# A nanobody at the surface of a DNA polymerase

The starting design was a nanobody set against a DNA-directed DNA polymerase from Candidatus Woykebacteria, possibly a single domain of it. Structures and binding changes alike were computed, not measured in the lab.

Target sequence: MIYLIHGQNQVDSRRFLSKLKSNYQNIESISGKHLTGDELKRTLPKFSHSLFGDKSALLIEGFKGEWPIIPTKLPEGLDIILWAEDKVELGKVEVKNFLFHRITKATVFKLADAILFKREKEALMLAAELISTKEPNEKIIGALGRGFYLVYCAKEDTLTGSQLATFAQKKITDQSKLWSKIGLKKALIYLLWSDVALKEGAKANLVFTSFVSRVAVT

Starting binder sequence: QVQLQESGGGSVQAGGSLRLSCVASGSTSSINAMDWYRQAPGKQRELVAGINRGGVTVYGDFVKGRFTISRDNAKNTVYLQMDSLKPEDTAVYYCAAEELTDMYYANFYWGHGTQVTVSS

Numbering runs sequentially along each chain rather than by an antibody scheme. The binder sat where a target loop, Ser162 to Ala165, entered a helix. Binder Asp35, Tyr37 and Glu98 hydrogen-bonded to target Thr166, while the binder's second binding loop, CDR2, rested on target Phe167. Its third, CDR3, paired backbone to backbone with the target loop and placed Tyr104 among target Arg146, Leu150 and Ile172.

## CDR2, CDR1 and target Phe167

Round 1 made G50R, at a CDR2 glycine that only grazed target Phe167. The mutation was predicted to weaken binding greatly, and the starting design remained the current lead. No reliable pose emerged; a long, charged arginine probably could not fit where there had been no side chain.

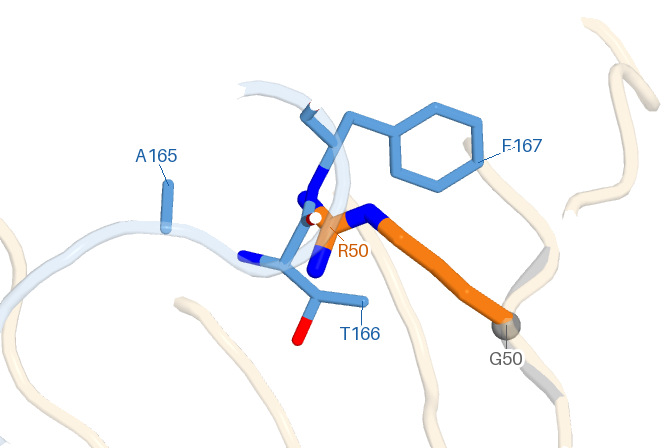
G50R overlaid on the earlier pose, with the old residue gray, the new one orange, and target Ala165, Thr166 and Phe167 blue. Throughout, dashed lines are the polar contacts of just the one model drawn; some don't hold up in repeat predictions, and the text doesn't count them.

Round 2 made V56D, at a valine lying against target Phe167. With this mutation the binder was expected to bind better, and it became the current lead. Binder Asp56 lay against the same ring and found no new partner, so the contacts did not explain the gain.

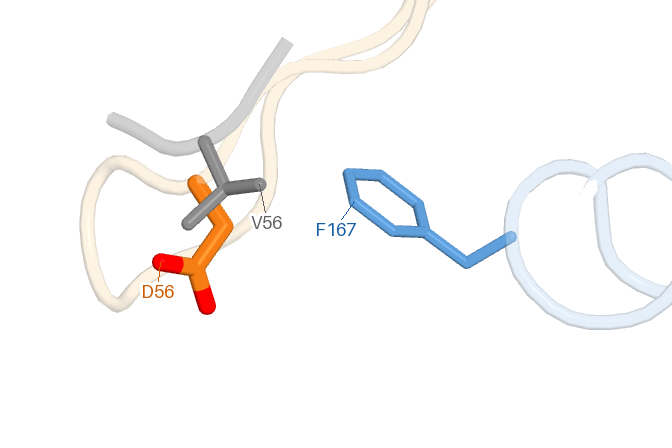
V56D beside target Phe167.

Round 3 made N32D, at a CDR1 asparagine with no lasting target contact. Affinity was estimated to be close to that of the current lead, and the mutation was set aside. The aspartate found no partner either, which may explain the tolerance. The salt bridge from binder Asp102 to target Arg146 disappeared without evident cost.

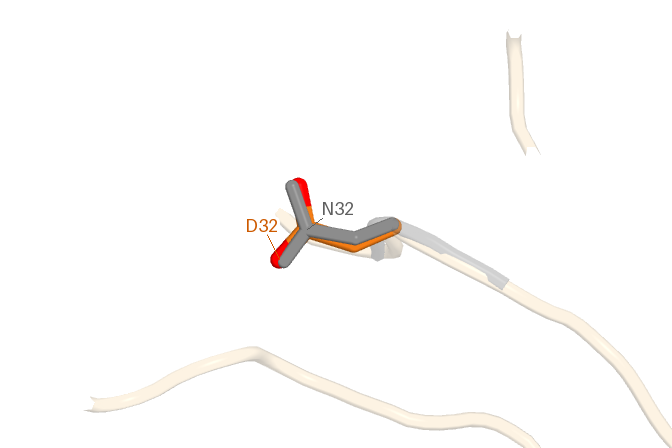
N32D, with the old binder overlaid on the new pose and no target residue near enough to draw.

## CDR3 and the surface around target Phe109

Round 4 combined V58L, T101E and M103E. Binder Val58 had touched target Phe167 and Lys170, binder Thr101 had no steady partner, and binder Met103 leaned on target Phe109. Against the current lead, predicted binding came out better, and all three were carried forward.

Binder Leu58 now also reached target Thr166, while the glutamate at 101 stayed free. Binder Glu103 kept target Phe109 and formed a salt bridge with target Lys171, despite sitting near the like-charged target Asp113. Binder Asp61 lost its bridges to target Lys170 and Lys177. The added packing or new charge pair may have outweighed those losses.

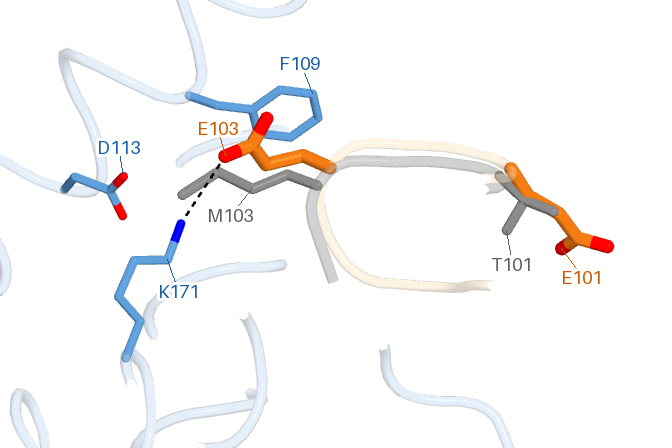
M103E and T101E with target Phe109, Asp113 and Lys171, the old binder overlaid on the new pose.

Round 5 combined T57Y, D102W, Y104W and Y105F. Binder Thr57 had brushed target Phe167, and binder Asp102 paired with target Arg146. Binder Tyr104 filled a pocket of target Phe109, Arg146, Leu150 and Ile172, while binder Tyr105 covered target Gln163 and Leu164. The computed outcome was a steep decline in binding, and the set was dropped.

The pose shifted. Binder Trp102 settled on target Phe109, binder Trp104 gained target Ala112, Gly147 and Ala168 but lost Ile172, and binder Phe105 reached target Leu150. Binder Tyr57 made only glancing contact. The bridges to target Arg146 and Lys171 were gone, suggesting that the added bulk made contacts at the expense of fit.

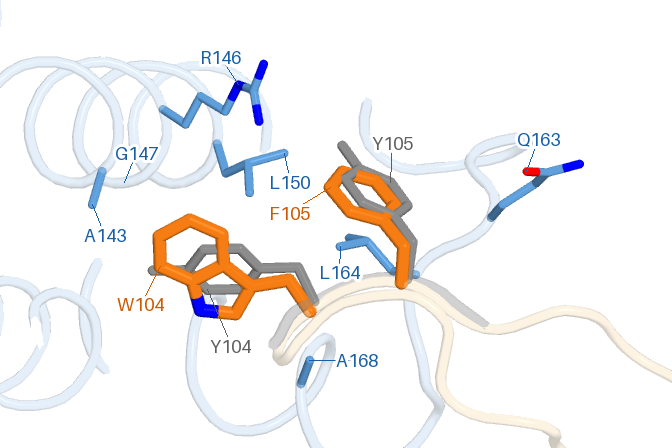
Y104W and Y105F among target Arg146, Leu150, Gln163 and Leu164, the old binder overlaid on the new pose.

Round 6 combined S29T, D56G and Y105F. The serine had no regular partner, the aspartate met target Phe167, and the tyrosine lay over target Gln163 and Leu164. Together they sharply weakened predicted binding and were discarded. The binder could not be placed with confidence. Glycine may have loosened CDR2, although Y105F, shared with the previous round, was also a suspect.

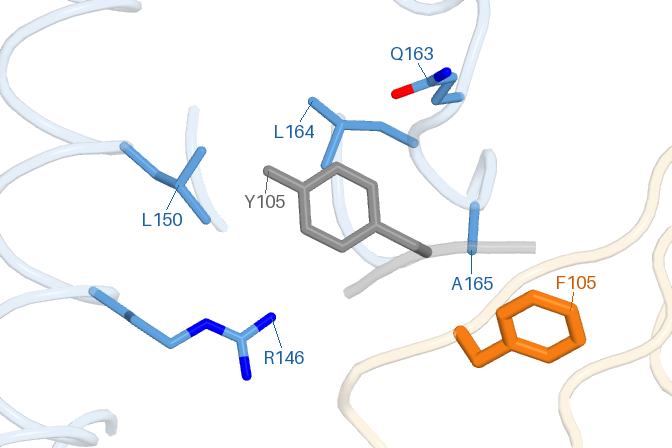
Y105F overlaid on the earlier pose, near target Leu150, Gln163 and Leu164.

Round 7 combined N32D, G54T, E103P and Y105T. Binder Asn32 and Gly54 had no steady contacts, binder Glu103 sat by target Phe109, Asp113 and Lys171, and binder Tyr105 covered target Gln163 and Leu164. Given these mutations, the binder was expected to bind better, and it became the current lead.

Binder Thr54 reached target Asp12, binder Pro103 kept target Phe109, and binder Thr105 kept only target Gln163. Binder Asp32 stayed free, and binder Asp56 eased away from target Phe167. Proline gave up a salt bridge, but may have helped by stiffening CDR3 and removing repulsion from target Asp113.

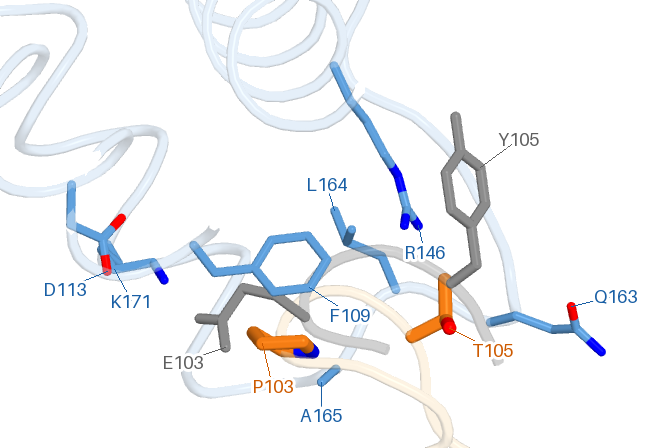
Y105T and E103P with target Phe109, Asp113, Gln163 and Lys171.

## Around target Thr166 and the neighboring pocket

Round 8 combined D35Y, N52I, D102E and F108N. The old residues had, respectively, touched target Thr166, touched target Phe167, paired with target Arg146 and skimmed the target loop. Estimated affinity fell far below that of the current lead, which stood. No dependable pose was found; a tyrosine crowding target Thr166 was one plausible cause.

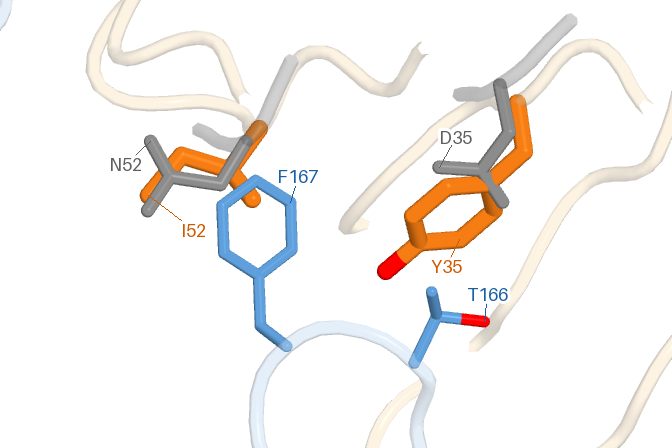
D35Y and N52I with target Thr166 and Phe167.

Round 9 combined A33I, D56Y and Y104R. Binder Ala33 had rested on target Phe167, binder Asp56 grazed it, and binder Tyr104 occupied the pocket. Against the current lead, modelled binding was far worse, and nothing was kept. Without a trustworthy pose, crowding around target Phe167 and repulsion from target Arg146 remained only guesses.

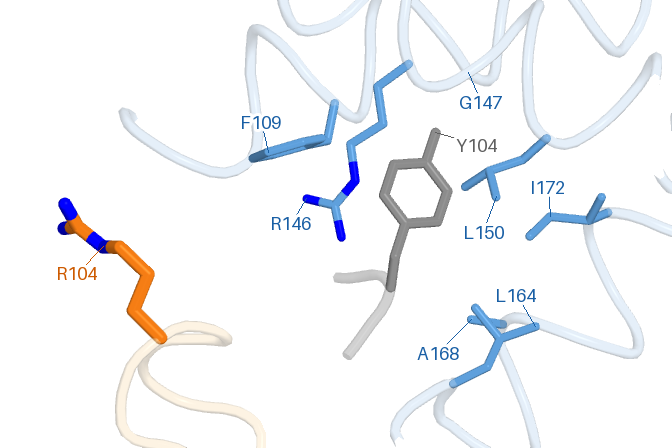
Y104R overlaid on the earlier pose, among target Phe109, Arg146, Leu150 and Ile172.

Round 10 combined I51V, R53Y, L58D and E98Q. Binder Ile51 had skimmed target Phe167, and binder Arg53 lay on target Phe100. Binder Leu58 spanned target Thr166, Phe167 and Lys170, while binder Glu98 hydrogen-bonded to the backbone and side chain of target Thr166. The predicted result was a large decline, with no settled pose, and the set was rejected. Charging a greasy contact at binder position 58, or altering the hydrogen-bond acceptor at 98, could each have contributed.

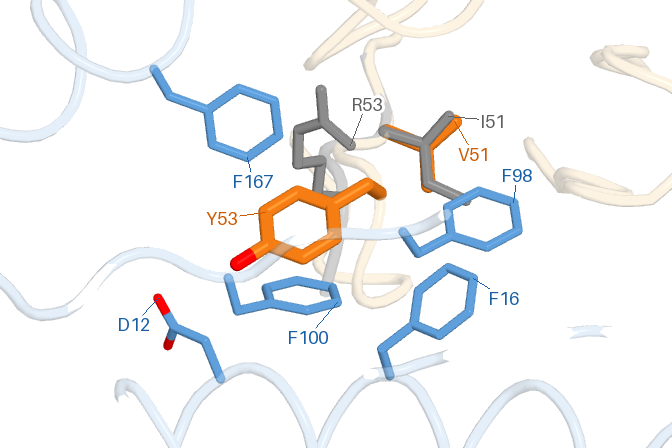
R53Y and I51V overlaid on the earlier pose, with target Phe16, Phe100 and Phe167.

Round 11 made F108R, at a ring lightly touching target Ser162 through Thr166. The mutation had essentially no effect on predicted binding and was not kept. The arginine hydrogen-bonded to target Thr166 and the backbone of target Ser162 and Leu164. Elsewhere, binder Thr105 bonded to target Arg146 and binder Ala74 met target Met1. The new bonds may only have repaid the cost of stripping water from polar groups.

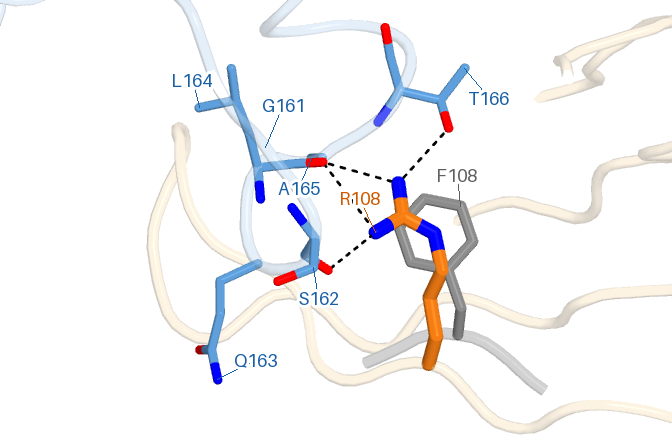
F108R alongside target Gly161 through Thr166.

Round 12 combined D35G, I51M and Y104I. The aspartate had touched target Thr166, the isoleucine grazed target Phe167, and the tyrosine filled the pocket. So changed, the binder was expected to bind worse, and the current lead stood.

Binder Gly35 lost its contact, binder Met51 stayed marginal, and binder Ala33 left target Phe167. Binder Ile104 kept its backbone bond to target Ala165 but no longer reached target Leu150 or Ile172. The smaller residues probably left gaps.

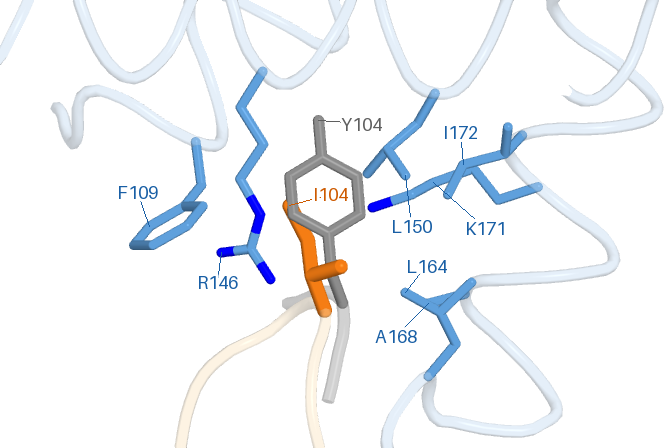
Y104I with target Phe109, Arg146, Leu150 and Ile172.

## The CDR2 face, from target Asp12 to Lys170

Round 13 made N52L, at an asparagine lying against target Phe167. Affinity was estimated to be lower than that of the current lead, so the asparagine stayed. Leucine still met the ring, but binder Ala33 lost it. Binder Asp61, Asp102 and Thr105 gained contacts with target Lys170, Phe109 and Arg146, respectively. Leucine's shape may have disturbed the fit around the ring, even though its greasiness would seem to suit it.

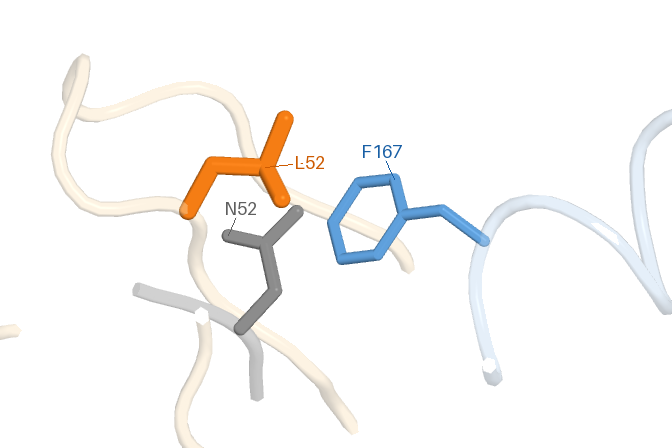
N52L against target Phe167.

Round 14 restored earlier residues through T54G, L58V and P103E. The threonine had touched target Asp12, the leucine target Thr166, Phe167 and Lys170, and the proline target Phe109. Compared with the current lead, computed binding was worse, and the reversions were dropped.

Binder Gly54 lost target Asp12, binder Val58 lost target Thr166, and binder Ala33 left target Phe167, though binder Asp61 regained its salt bridges. Binder Glu103 again sat near target Asp113, now without a bridge to target Lys171. This supported the three replaced residues as a group, without singling one out.

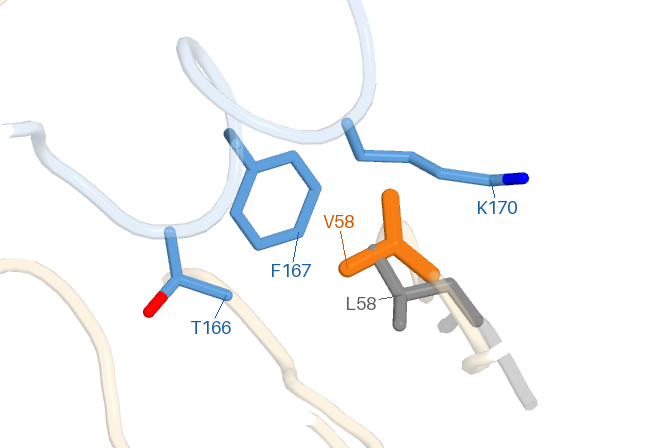
L58V with target Thr166, Phe167 and Lys170.

## CDR3 along target Arg146 and Gln163

Round 15 made D102L, at the aspartate paired with target Arg146. The modelled outcome was a large decline in binding, and the aspartate was retained. Leucine lay against target Ile103 instead, while binder Tyr104 traded target Ile172 for Ala168. Because the salt bridge had vanished harmlessly in round 3, the altered seating of the tyrosine may have mattered as well as the lost charge.

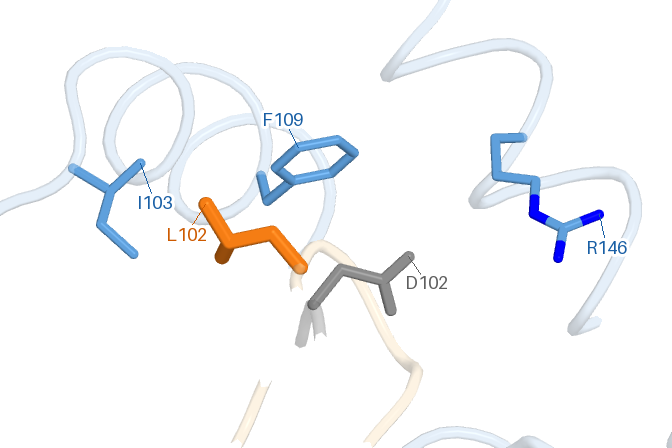
D102L with target Ile103, Phe109 and Arg146.

Round 16 combined D102P, Y104L, A106G and F108Y. The aspartate had paired with target Arg146, the tyrosine filled the pocket, the alanine lay along target Gln163 and Ala165, and the phenylalanine brushed that same loop. The mutations greatly weakened predicted binding and were abandoned. No credible pose remained, perhaps because proline and glycine reshaped CDR3 while its pocket residue shrank.

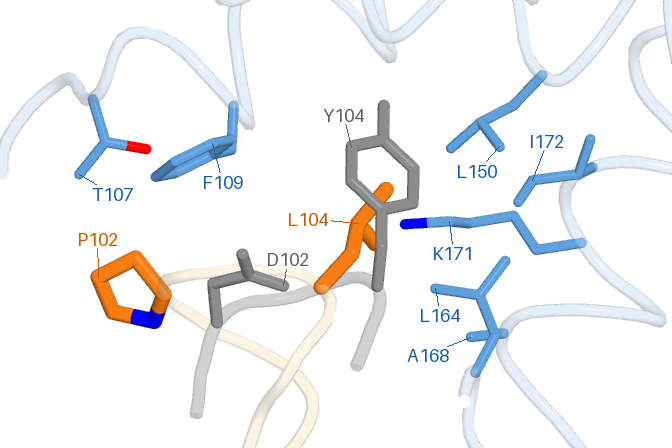
Y104L and D102P with target Phe109, Leu150 and Ile172.

Round 17 made A106N, at an alanine that rested on target Ala165 and shared a backbone hydrogen bond with target Gln163. With asparagine there, the binder was expected to bind far worse, and the alanine stayed. The variant had no convincing placement, which suggested that the closely paired backbones left little room for a larger, polar side chain.

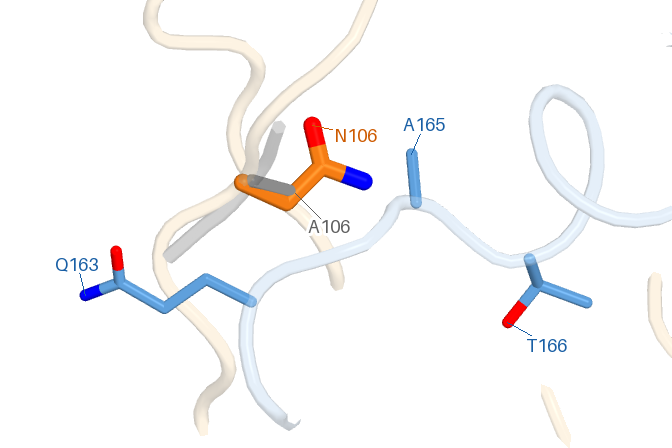
A106N overlaid on the earlier pose, beside target Gln163, Ala165 and Thr166.

Round 18 combined R53H, D102Q, Y104D and A106G. The old residues had engaged, in order, target Phe100, target Arg146, the pocket and the target loop. Estimated affinity was far below that of the current lead, and the set was discarded. The pose was uncertain, but a short, charged aspartate seemed a poor match for a largely nonpolar pocket.

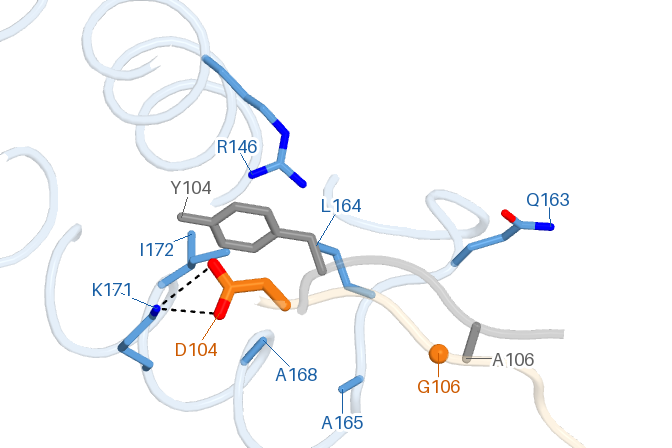
Y104D and A106G with target Arg146, Gln163, Ala165 and Ile172.

## The whole interface

The best design came from round 7, with predicted binding far better than at the start and a confidently modelled interface. It carried N32D, G54T, V56D, V58L, T101E, M103P and Y105T.

Final binder sequence: QVQLQESGGGSVQAGGSLRLSCVASGSTSSIDAMDWYRQAPGKQRELVAGINRTGDTLYGDFVKGRFTISRDNAKNTVYLQMDSLKPEDTAVYYCAAEELEDPYTANFYWGHGTQVTVSS

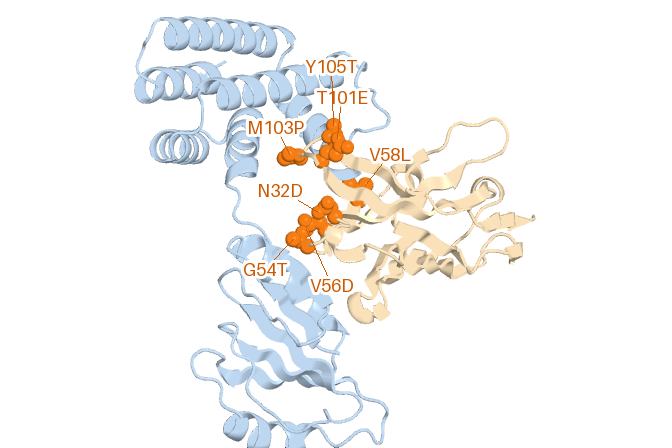
The final complex, with the target pale blue, the binder pale orange and side chains that differ from the start as orange spheres.

The predictions favored a close fit around target Thr166 and Phe167. The threonine was met by polar binder Asp35, Tyr37 and Glu98, the ring by compact binder Ala33 and Asn52, and both by binder Leu58. Aspartate was preferred to valine at binder position 56. Binder Thr54, Leu58 and Pro103 were favored as a group.

In the binder's CDR3, the predictions favored aspartate at 102 facing target Arg146, tyrosine at 104 in the pocket, and a small alanine at 106 beside the paired backbones, although 104 was never changed alone. They argued against arginine at binder position 50, leucine at 52 or 102, and asparagine at 106, while 32 and 108 each tolerated a charged replacement. Added contacts did not reliably improve predicted binding, and preserving the existing fit appeared to matter more.